# Fitting a nanobody to a mixed hydrophobic and charged surface

A surface that mixes hydrocarbon with charge poses a chemical problem: a binder must cover the nonpolar parts without stripping water from charges it cannot pair. The site here, on an AMP-binding protein from Burkholderiaceae, was such a surface, built from helices, strands and loops. The binder was a 112-residue nanobody.

Target sequence: QVLVDFNRSEAPWPAERTVHQLFEAVVASRPEAIAVAHGQHALSYDALNRRANRIAHALIEIGVRPDQRVAISAERGIDTVAGLLGVLKAGAAYVPLDPAYPPARIEHMLRDSAPVALLTQAALADKL

Starting nanobody: EVQLVESGGGLVQAGGSLRLSCVASGISFDFFLFAWYRQPPGNERDWVATIMSGNTNYADSVKGRFTVSRDNAKNTLYLQMNSLEPEDTATYYCWDIPIAIWGQGTLVTVSS

Predicted structure:
């Protein structure tokens, strides 16, 4: 199970912050706290943020532009959280593709969303 | 922990071909986000190629000659190098982008 904890300050909350901006605020205040855990593995807010930043940079380098869509197909876990944050940090929108969906449904979703890139795990790559 | 081990380097004549491998070991192999870099003797590391789940991007100097591929069952990244030139002489490294780790490198020497 993946656990993410966002502690909020008592100050008024800005109405238009994005999810990754809220995450970055938590990193600034609690860098060493555990942000995600799955099985025997855990990452602090700082470590998760750095991993997500590297994913975002890689997406931009291959040509992903703001407001484009990136599909994510991965099992639940730390990589999925890092990938989602990476897509958001690149200024893109994510399209979640559950690996358990029938191939026809995945094909329809890909056609409708027209993502410019796909993040997937090695074990899942051949199914897509 | 996670380790990357490059292999397949060696001495090859100009115009020849060589295939490098990068095997990942340790905890599970994450997303398909890897890069190849090379360090010519006495120089800085230069970017060669990036692969993301089948999307690839190449440095201009290697486009059309180098191809990155992956064998998911073996957790192995490949760099196929064709039409090699003496300027391709370097130690080649693979790089795991999300985790930010390097392999030990494998030396490629291209003789004229």
């Amino acid at each position: 199970q993946v656990l993410v904890d966002f502690n909020r300050s008592e100050a008024p909350w800005p109405a238009e912050r994005t999810v990754h901006q809220l995450f970055e605020a938590v990193v600034a205040s609690r860098p060493e706290a555990i942000a995600v855990a799955h099985g025997q593995h855990a990452l602090s807010y700082d470590a998760l943020n750095r991993r997500a930043n590297r994913i975002a940079h890689a997406l931009i380098e291959i040509g992903v532009r703001p407001d484009q869509r990136v599909a994510i197909s991965a099992e639940r876990g730390i990589d999925t959280v890092a990938g989602l944050l990476g897509v958001l940090k690149a200024g893109a929108a994510y399209v979640p593709l559950d690996p358990a969906y029938p191939p026809a449904r995945i094909e329809h979703m890909l056609r409708d969303s027209a993502p410019v890139a796909l993040l997937t795990q090695a074990a899942l790559a051949d199914k897509l | 922990e996670v380790q990357l081990v490059e292999s397949g380097g060696g001495l090859v004549q100009a115009g020849g071909s060589l295939r490098l491998s990068c095997v990942a070991s340790g905890i599970s192999f994450d997303f398909f986000l890897f890069a190849w870099y090379r360090q010519p003797p006495g120089n800085e590391r230069d970017w060669v190629a990036t692969i993301m789940s089948g999307n690839t991007n190449y440095a201009d100097s290697v486009k059309g000659r180098f191809t990155v591929s992956r064998d998911n069952a073996k957790n192995t990244l490949y760099l196929q190098m064709n039409s090699l030139e003496p300027e391709d002489t370097a130690t080649y490294y693979c790089w795991d982008i999300p985790i930010a780790i390097w392999g030990q490198g494998t030396l490629v020497t291209v003789s004229s």

Every structure and every change in binding described here was computed by a model, and none was measured. Residues are numbered sequentially along each chain, not by an antibody scheme.

At the outset, the nanobody's CDR1 and CDR2 loops lay against the target's nonpolar residues, including Ile55, Ile62 and Leu119, while CDR3 met the target's Arg51 and Arg54. Each design carried substitutions in the incumbent, the best nanobody so far, and was compared with it.

## Design 1

Changing phenylalanine 31 to threonine and isoleucine 97 to valine seemed highly unfavorable to predicted binding. In CDR1, Phe31 had rested against the target's Ile55, Ala74, Gly83, Leu119 and their neighbors; in CDR3, Ile97 had covered the target's Arg54 and Ala58. The variant could not be placed reliably, perhaps because threonine was too small to replace the ring.

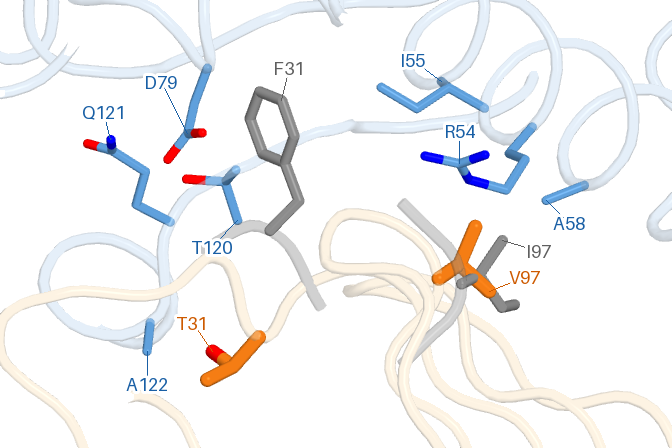
Substitutions Thr31 and Val97, overlaid on the earlier pose near target Arg54, Ile55 and Ala58, with old side chains gray, new ones orange and target residues blue. The close-ups each come from a single predicted structure, whose polar contacts are dashed; some don't hold up in repeat predictions, and the text doesn't count them.

## Design 2

Scoring isoleucine 27 to lysine with leucine 33 to glutamate suggested much poorer binding. These CDR1 residues had touched the target's His41 and its Ile55 and Leu119, respectively. No dependable pose emerged. Burying a carboxylate against hydrocarbon is costly, which made Glu33 a plausible cause, though it was not tested alone.

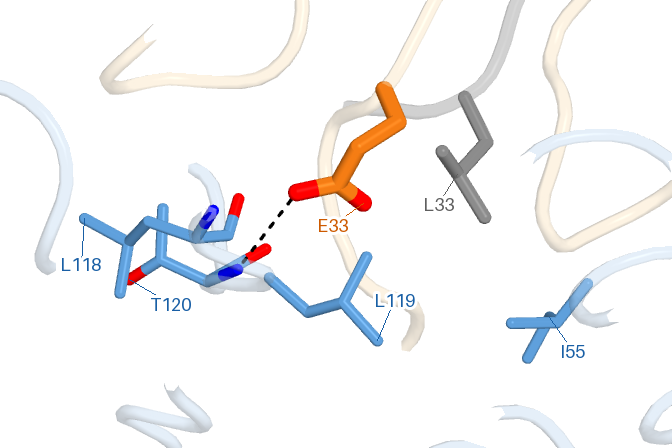
Leucine 33 to glutamate, with target Ile55, Leu118 and Leu119.

## Design 3

As a result of phenylalanine 31 to threonine, phenylalanine 32 to alanine and proline 98 to asparagine, much predicted affinity was lost. Besides Phe31, the binder gave up a ring that had lain on the target's Ala122 and Ala125, and a proline against its Arg51 and Ile55. So much lost nonpolar surface may explain why no convincing complex was found.

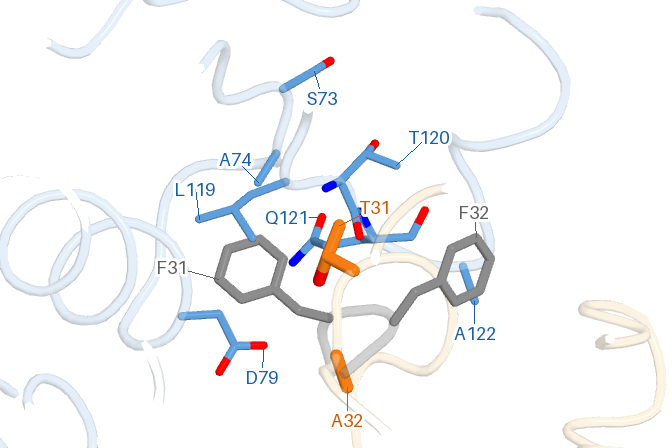
Substitutions Thr31 and Ala32, overlaid on the earlier pose near target Leu119 and Ala122.

## Design 4

Phenylalanine 29 to leucine with phenylalanine 32 to leucine appeared unfavorable to modelled binding. Binder residue 29 merely traded a glancing contact with the target's Ala122 for one with Asp79. Leu32 kept the target's Ala122 and reached Gln121 but left Ala125, so a flat ring may have suited this surface better.

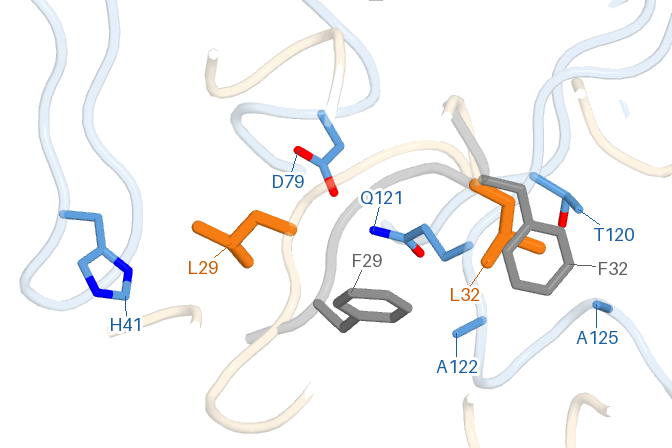
Substitutions Leu29 and Leu32, with target Asp79, Gln121, Ala122 and Ala125.

## Design 5

Scoring phenylalanine 29 to serine with isoleucine 97 to valine suggested much better binding. Where the ring had only grazed the target, Ser29 made a backbone hydrogen bond to the target's Gln121. Val97 retained the packing and backbone hydrogen bond with the target's Arg54 but lost Ala58. Elsewhere, the binder's Thr50 gained a hydrogen bond to the target's Glu61, and Met52 reached the target's Leu118.

Shedding an underused ring may have let the loops settle, although the two substitutions were not separated. This design became the incumbent.

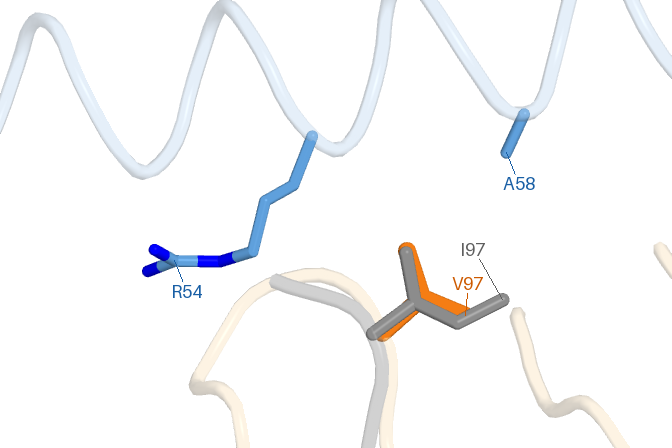
Isoleucine 97 to valine, with target Arg54 and Ala58.

## Design 6

With phenylalanine 31 to glutamate and asparagine 55 to aspartate, predicted affinity fell sharply. In CDR2, Asn55 had lain against the target's Ile62 and Ala117 and hydrogen-bonded to its Val116 backbone. The nanobody now adopted a different pose, with Glu31 making no lasting contact and Asp55 paired with the target's Arg30. A new salt bridge apparently could not make up for the original interface.

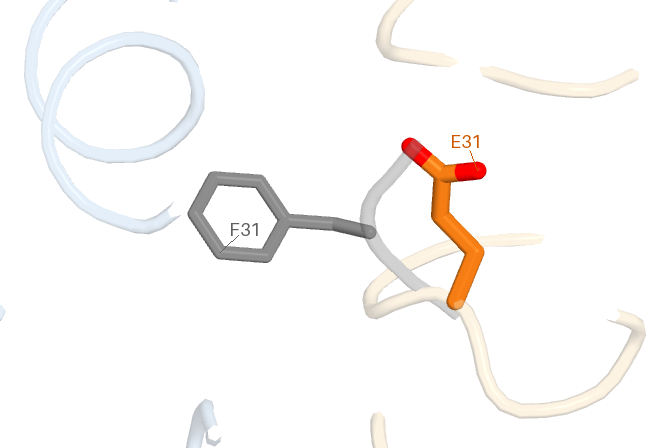
Phenylalanine 31 to glutamate, with the old binder overlaid on the new pose and no target residue near enough to draw.

## Design 7

Serine 29 to aspartate, phenylalanine 31 to arginine and proline 98 to alanine together seemed very unfavorable to computed binding. The model found no trustworthy pose. Arginine has bulk, but its charge probably fitted poorly among the target's Ile55, Ile72 and Leu119, where Phe31 had sat.

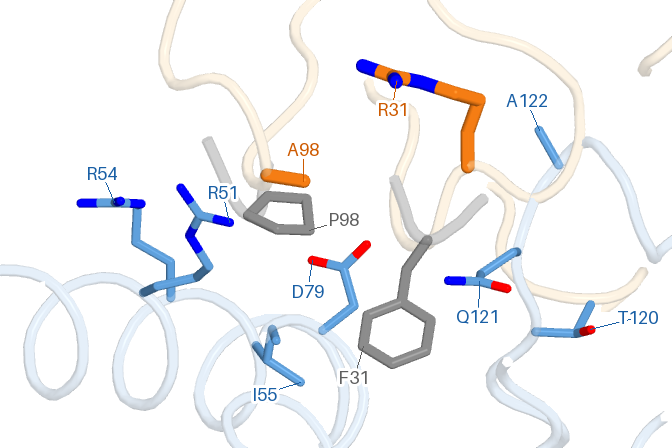
Substitutions Arg31 and Ala98, overlaid on the earlier pose near target Arg51, Ile55 and Asp79.

## Design 8

Scoring phenylalanine 31 to lysine with methionine 52 to phenylalanine suggested far weaker binding. Met52, in CDR2, had fitted against the target's Leu59, Ile62, Leu118 and Leu119. One hydrophobic patch thus faced a charge and the other a rigid ring; either could have contributed to the lack of a credible pose.

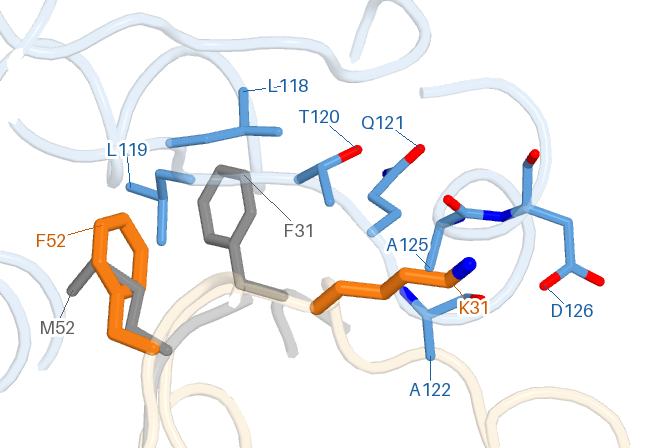
Substitutions Lys31 and Phe52, overlaid on the earlier pose near target Leu118, Leu119 and Thr120.

## Design 9

As a result of serine 29 to glycine and asparagine 55 to glutamate, expected affinity dropped steeply. The pose changed: Gly29 lost the hydrogen bond to the target's Gln121, and Glu55 left the target's Val116 for its Val26 and Arg30. Phe31 was still present, so that ring alone did not secure the pose.

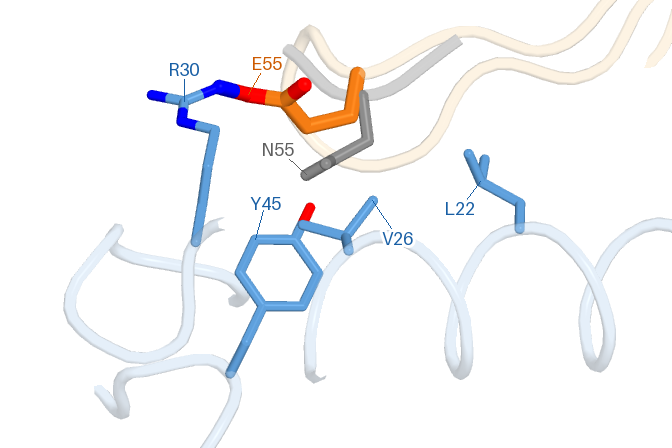
Asparagine 55 to glutamate near target Val26 and Arg30, with the old binder overlaid on the new pose.

## Design 10

Serine 28 to threonine, phenylalanine 31 to threonine and alanine 100 to arginine appeared strongly unfavorable to predicted binding. Ser28 had made no persistent contact, whereas Ala100, in CDR3, had touched the target's Arg54. The complex could not be modelled with confidence, plausibly because the ring was gone and two positive charges were brought together.

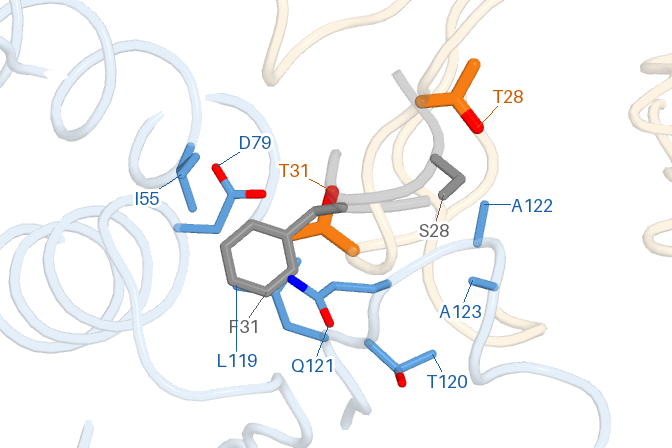
Substitutions Thr28 and Thr31, overlaid on the earlier pose near target Ile55, Leu119 and Gln121.

## Design 11

Scoring aspartate 30 to arginine with proline 98 to aspartate suggested better binding. The binder's Asp30 had made a backbone hydrogen bond with the target's Asp79, but at the price of adjacent negative charges. Its replacement formed a backbone-to-backbone hydrogen bond with the target's Ala122. Asp98 exchanged proline's packing for a salt bridge with the target's Arg51 and kept the backbone bond to Arg54.

In effect, a carboxylate had moved from beside an acid to a partner base, a likely reason for the gain. This design became the incumbent.

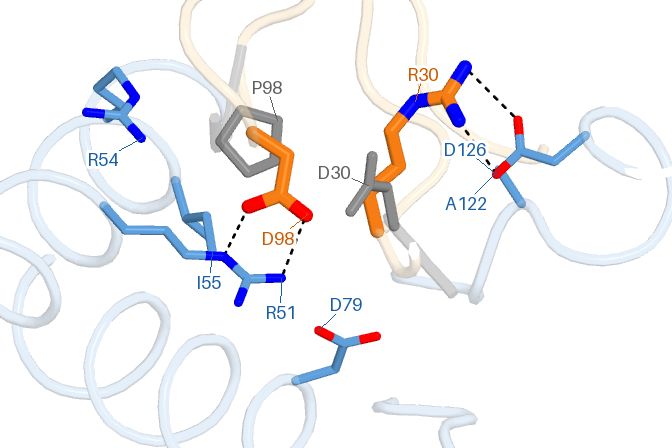
Substitutions Arg30 and Asp98, with target Arg51, Arg54, Asp79 and Ala122.

## Design 12

With arginine 30 to glycine and methionine 52 to leucine, predicted affinity was essentially neither gained nor lost. Gly30 preserved the backbone bond to the target's Ala122, which suggested that the arginine side chain was dispensable. Leu52 held the target's Ile62 and Leu118 but lost Leu59, Ala117 and Leu119. A hydrogen bond that the binder's Ser29 had by then formed with the target's Asp79 also disappeared. The contacts did not explain why these losses cost so little, and the incumbent stayed.

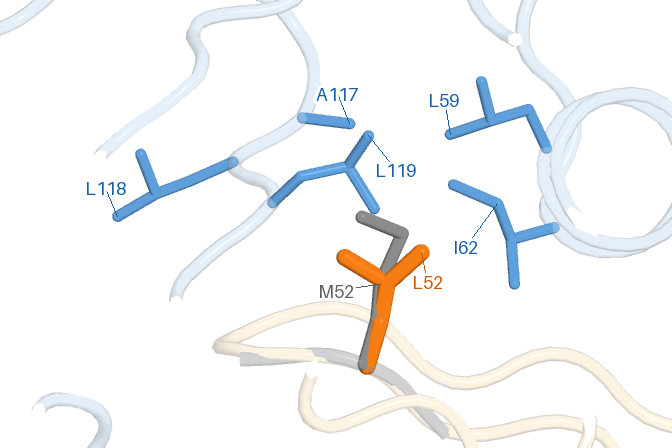
Methionine 52 to leucine, with target Leu59, Ile62, Leu118 and Leu119.

## Design 13

Valine 97 to threonine with aspartate 98 to threonine seemed highly unfavorable to modelled binding. The salt bridge to the target's Arg51 and both backbone bonds to its Arg54 vanished. The pose shifted, leaving Thr97 on the target's Leu118 and Thr98 without a stable partner. CDR1 and CDR2 lost contacts too, as though this CDR3 pair had helped orient the whole nanobody.

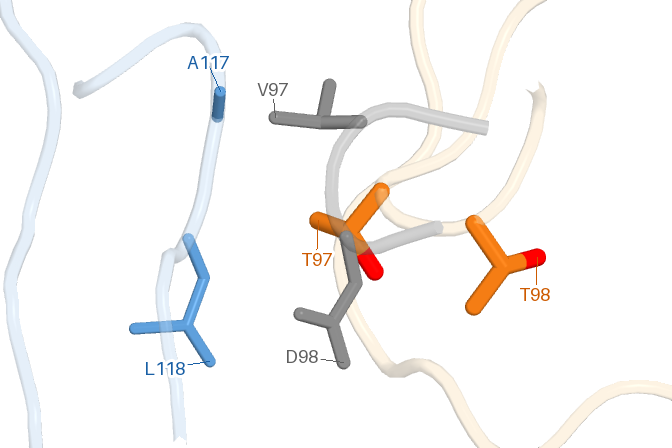
Substitutions Thr97 and Thr98 near target Ala117 and Leu118, with the old binder overlaid on the new pose.

## Design 14

Scoring phenylalanine 31 to tyrosine with aspartate 98 to tyrosine suggested much poorer binding, and no reliable pose was found. Tyr31 kept the ring but added a hydroxyl in largely nonpolar surroundings, while Tyr98 removed the charge that had paired with the target's Arg51. Either could have been responsible.

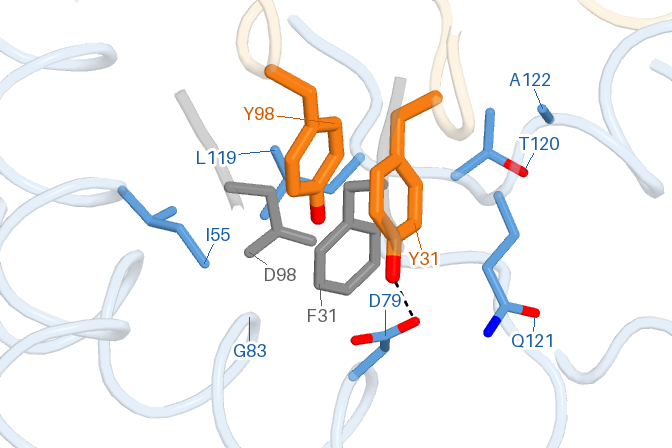
Substitutions Tyr31 and Tyr98, overlaid on the earlier pose near target Ile55, Asp79, Gly83 and Leu119.

## Design 15

As a result of phenylalanine 32 to tyrosine, valine 97 to isoleucine and alanine 100 to aspartate, predicted affinity was gained. Tyr32 behaved like phenylalanine, lying on the target's Ala122 and bonding backbone to backbone with its Thr120. Ile97 recovered the target's Ala58, and Asp100 added a salt bridge with its Arg54, although the binder's Met52 lost the target's Ala117.

Both target arginines now had acidic partners. The CDR3 changes offered the likeliest explanation, but none was isolated. This design became the incumbent.

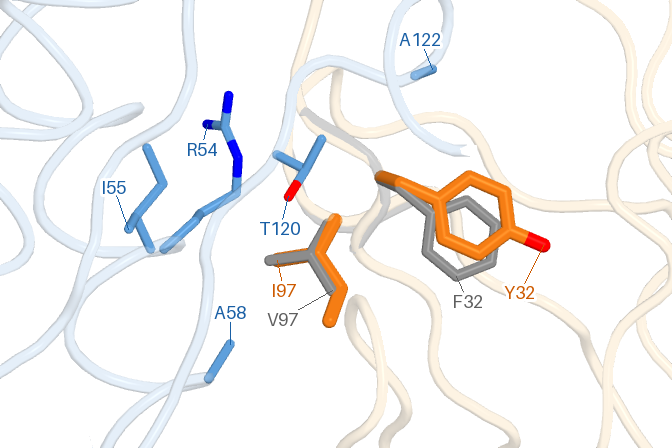
Substitutions Tyr32 and Ile97, with target Arg54, Ala58, Thr120 and Ala122.

## Design 16

Methionine 52 to phenylalanine with asparagine 55 to aspartate appeared unfavorable to computed binding, even though the binder's Arg30 gained packing on the target's Ala122. Phe52 met the same target residues as methionine: Leu59, Ile62 and Leu119. Asp55, however, only brushed the target's Ile62, Val116 and Ala117. Unlike an amide, a carboxylate cannot donate a hydrogen bond, which probably explained the lost link to the Val116 backbone.

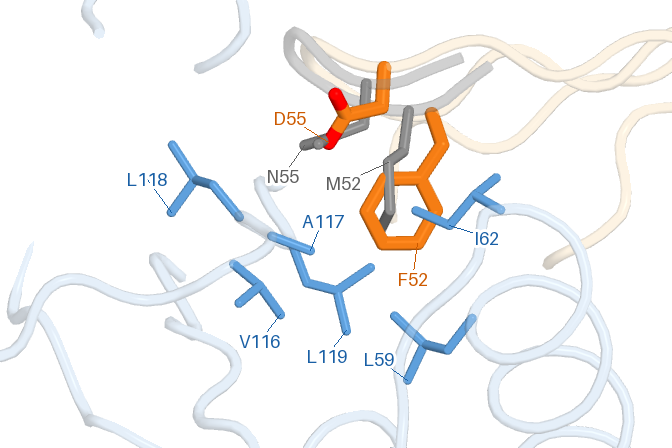
Substitutions Phe52 and Asp55, with target Leu59, Ile62, Val116 and Ala117.

## Design 17

Scoring phenylalanine 31 to threonine with aspartate 100 to arginine suggested far poorer binding. The variant had no well-defined pose. It had given up its most extensively packed ring, and its salt bridge to the target's Arg54 had presumably become a repulsion.

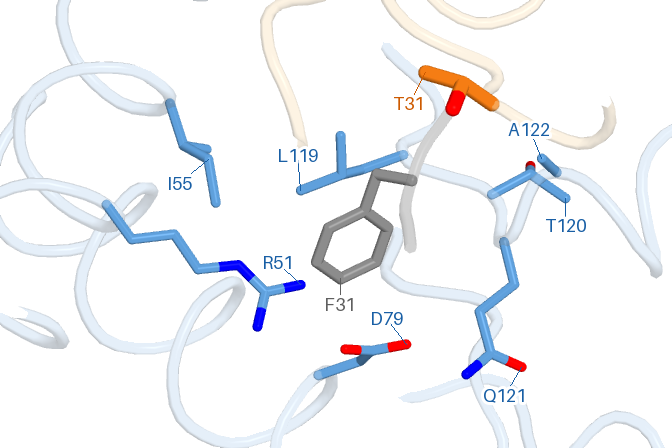
Phenylalanine 31 to threonine, overlaid on the earlier pose near target Ile55, Asp79 and Leu119.

## Design 18

With serine 29 to arginine, tyrosine 32 to phenylalanine and isoleucine 97 to tyrosine, predicted affinity was lost. Arg29 traded the hydrogen bond to the target's Asp79 for a salt bridge with Glu75 and a backbone bond to Gln121. Phe32 kept tyrosine's contacts. Tyr97 reached the target's His57 and Glu61 and retained Ala58 and the backbone bond to Arg54, but no longer lay against that arginine.

The contacts did not readily explain the decline, since several were gained; exposed polar pairs may simply have added little in competition with water.

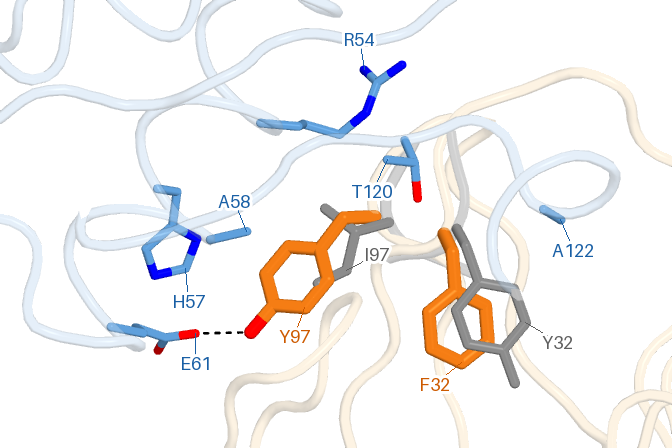
Substitutions Tyr97 and Phe32, with target Arg54, His57, Glu61 and Ala122.

## What the target wanted

Design 15 was the best overall, with a confidently modelled interface and much better predicted binding than the start. It carried Ser29, Arg30, Tyr32, Asp98 and Asp100, with position 97 back at isoleucine.

Final nanobody: EVQLVESGGGLVQAGGSLRLSCVASGISSRFYLFAWYRQPPGNERDWVATIMSGNTNYADSVKGRFTVSRDNAKNTLYLQMNSLEPEDTATYYCWDIDIDIWGQGTLVTVSS

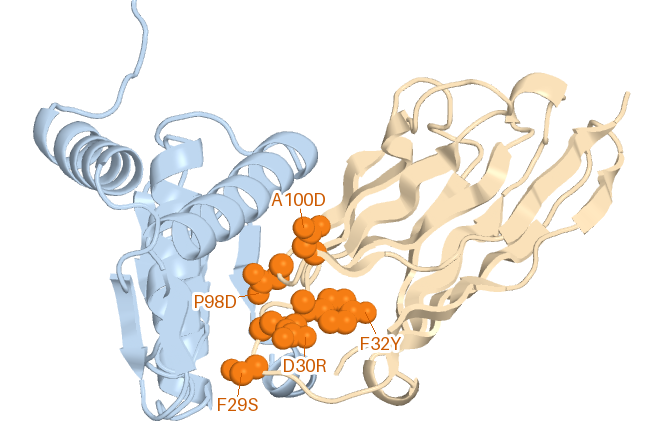
The final complex, with the target pale blue, the binder pale orange and side chains that differ from the start as orange spheres.

The predictions favored a hydrophobic center: the binder's Phe31 against the target's Ile55, Ile72 and Leu119, flanked by Leu33 and an aromatic ring at 32. Every design that replaced Phe31 fared far worse, though each also carried other substitutions. In CDR2, they favored methionine or leucine at 52 near the target's Ile62, and asparagine at 55 to bond with the target's Val116 backbone.

In CDR3, they favored isoleucine or valine at 97 against the target's Arg54, with aspartates at 98 and 100 to pair with its Arg51 and Arg54. Serine was preferred at binder position 29, while position 30 seemed to work through its backbone.

The features to avoid, by these predictions, were charge at binder positions 31 and 33, acids at 30 and 55, and arginine at 100. Charge appeared most useful at the rim, opposite the target's arginines, with the center left nonpolar.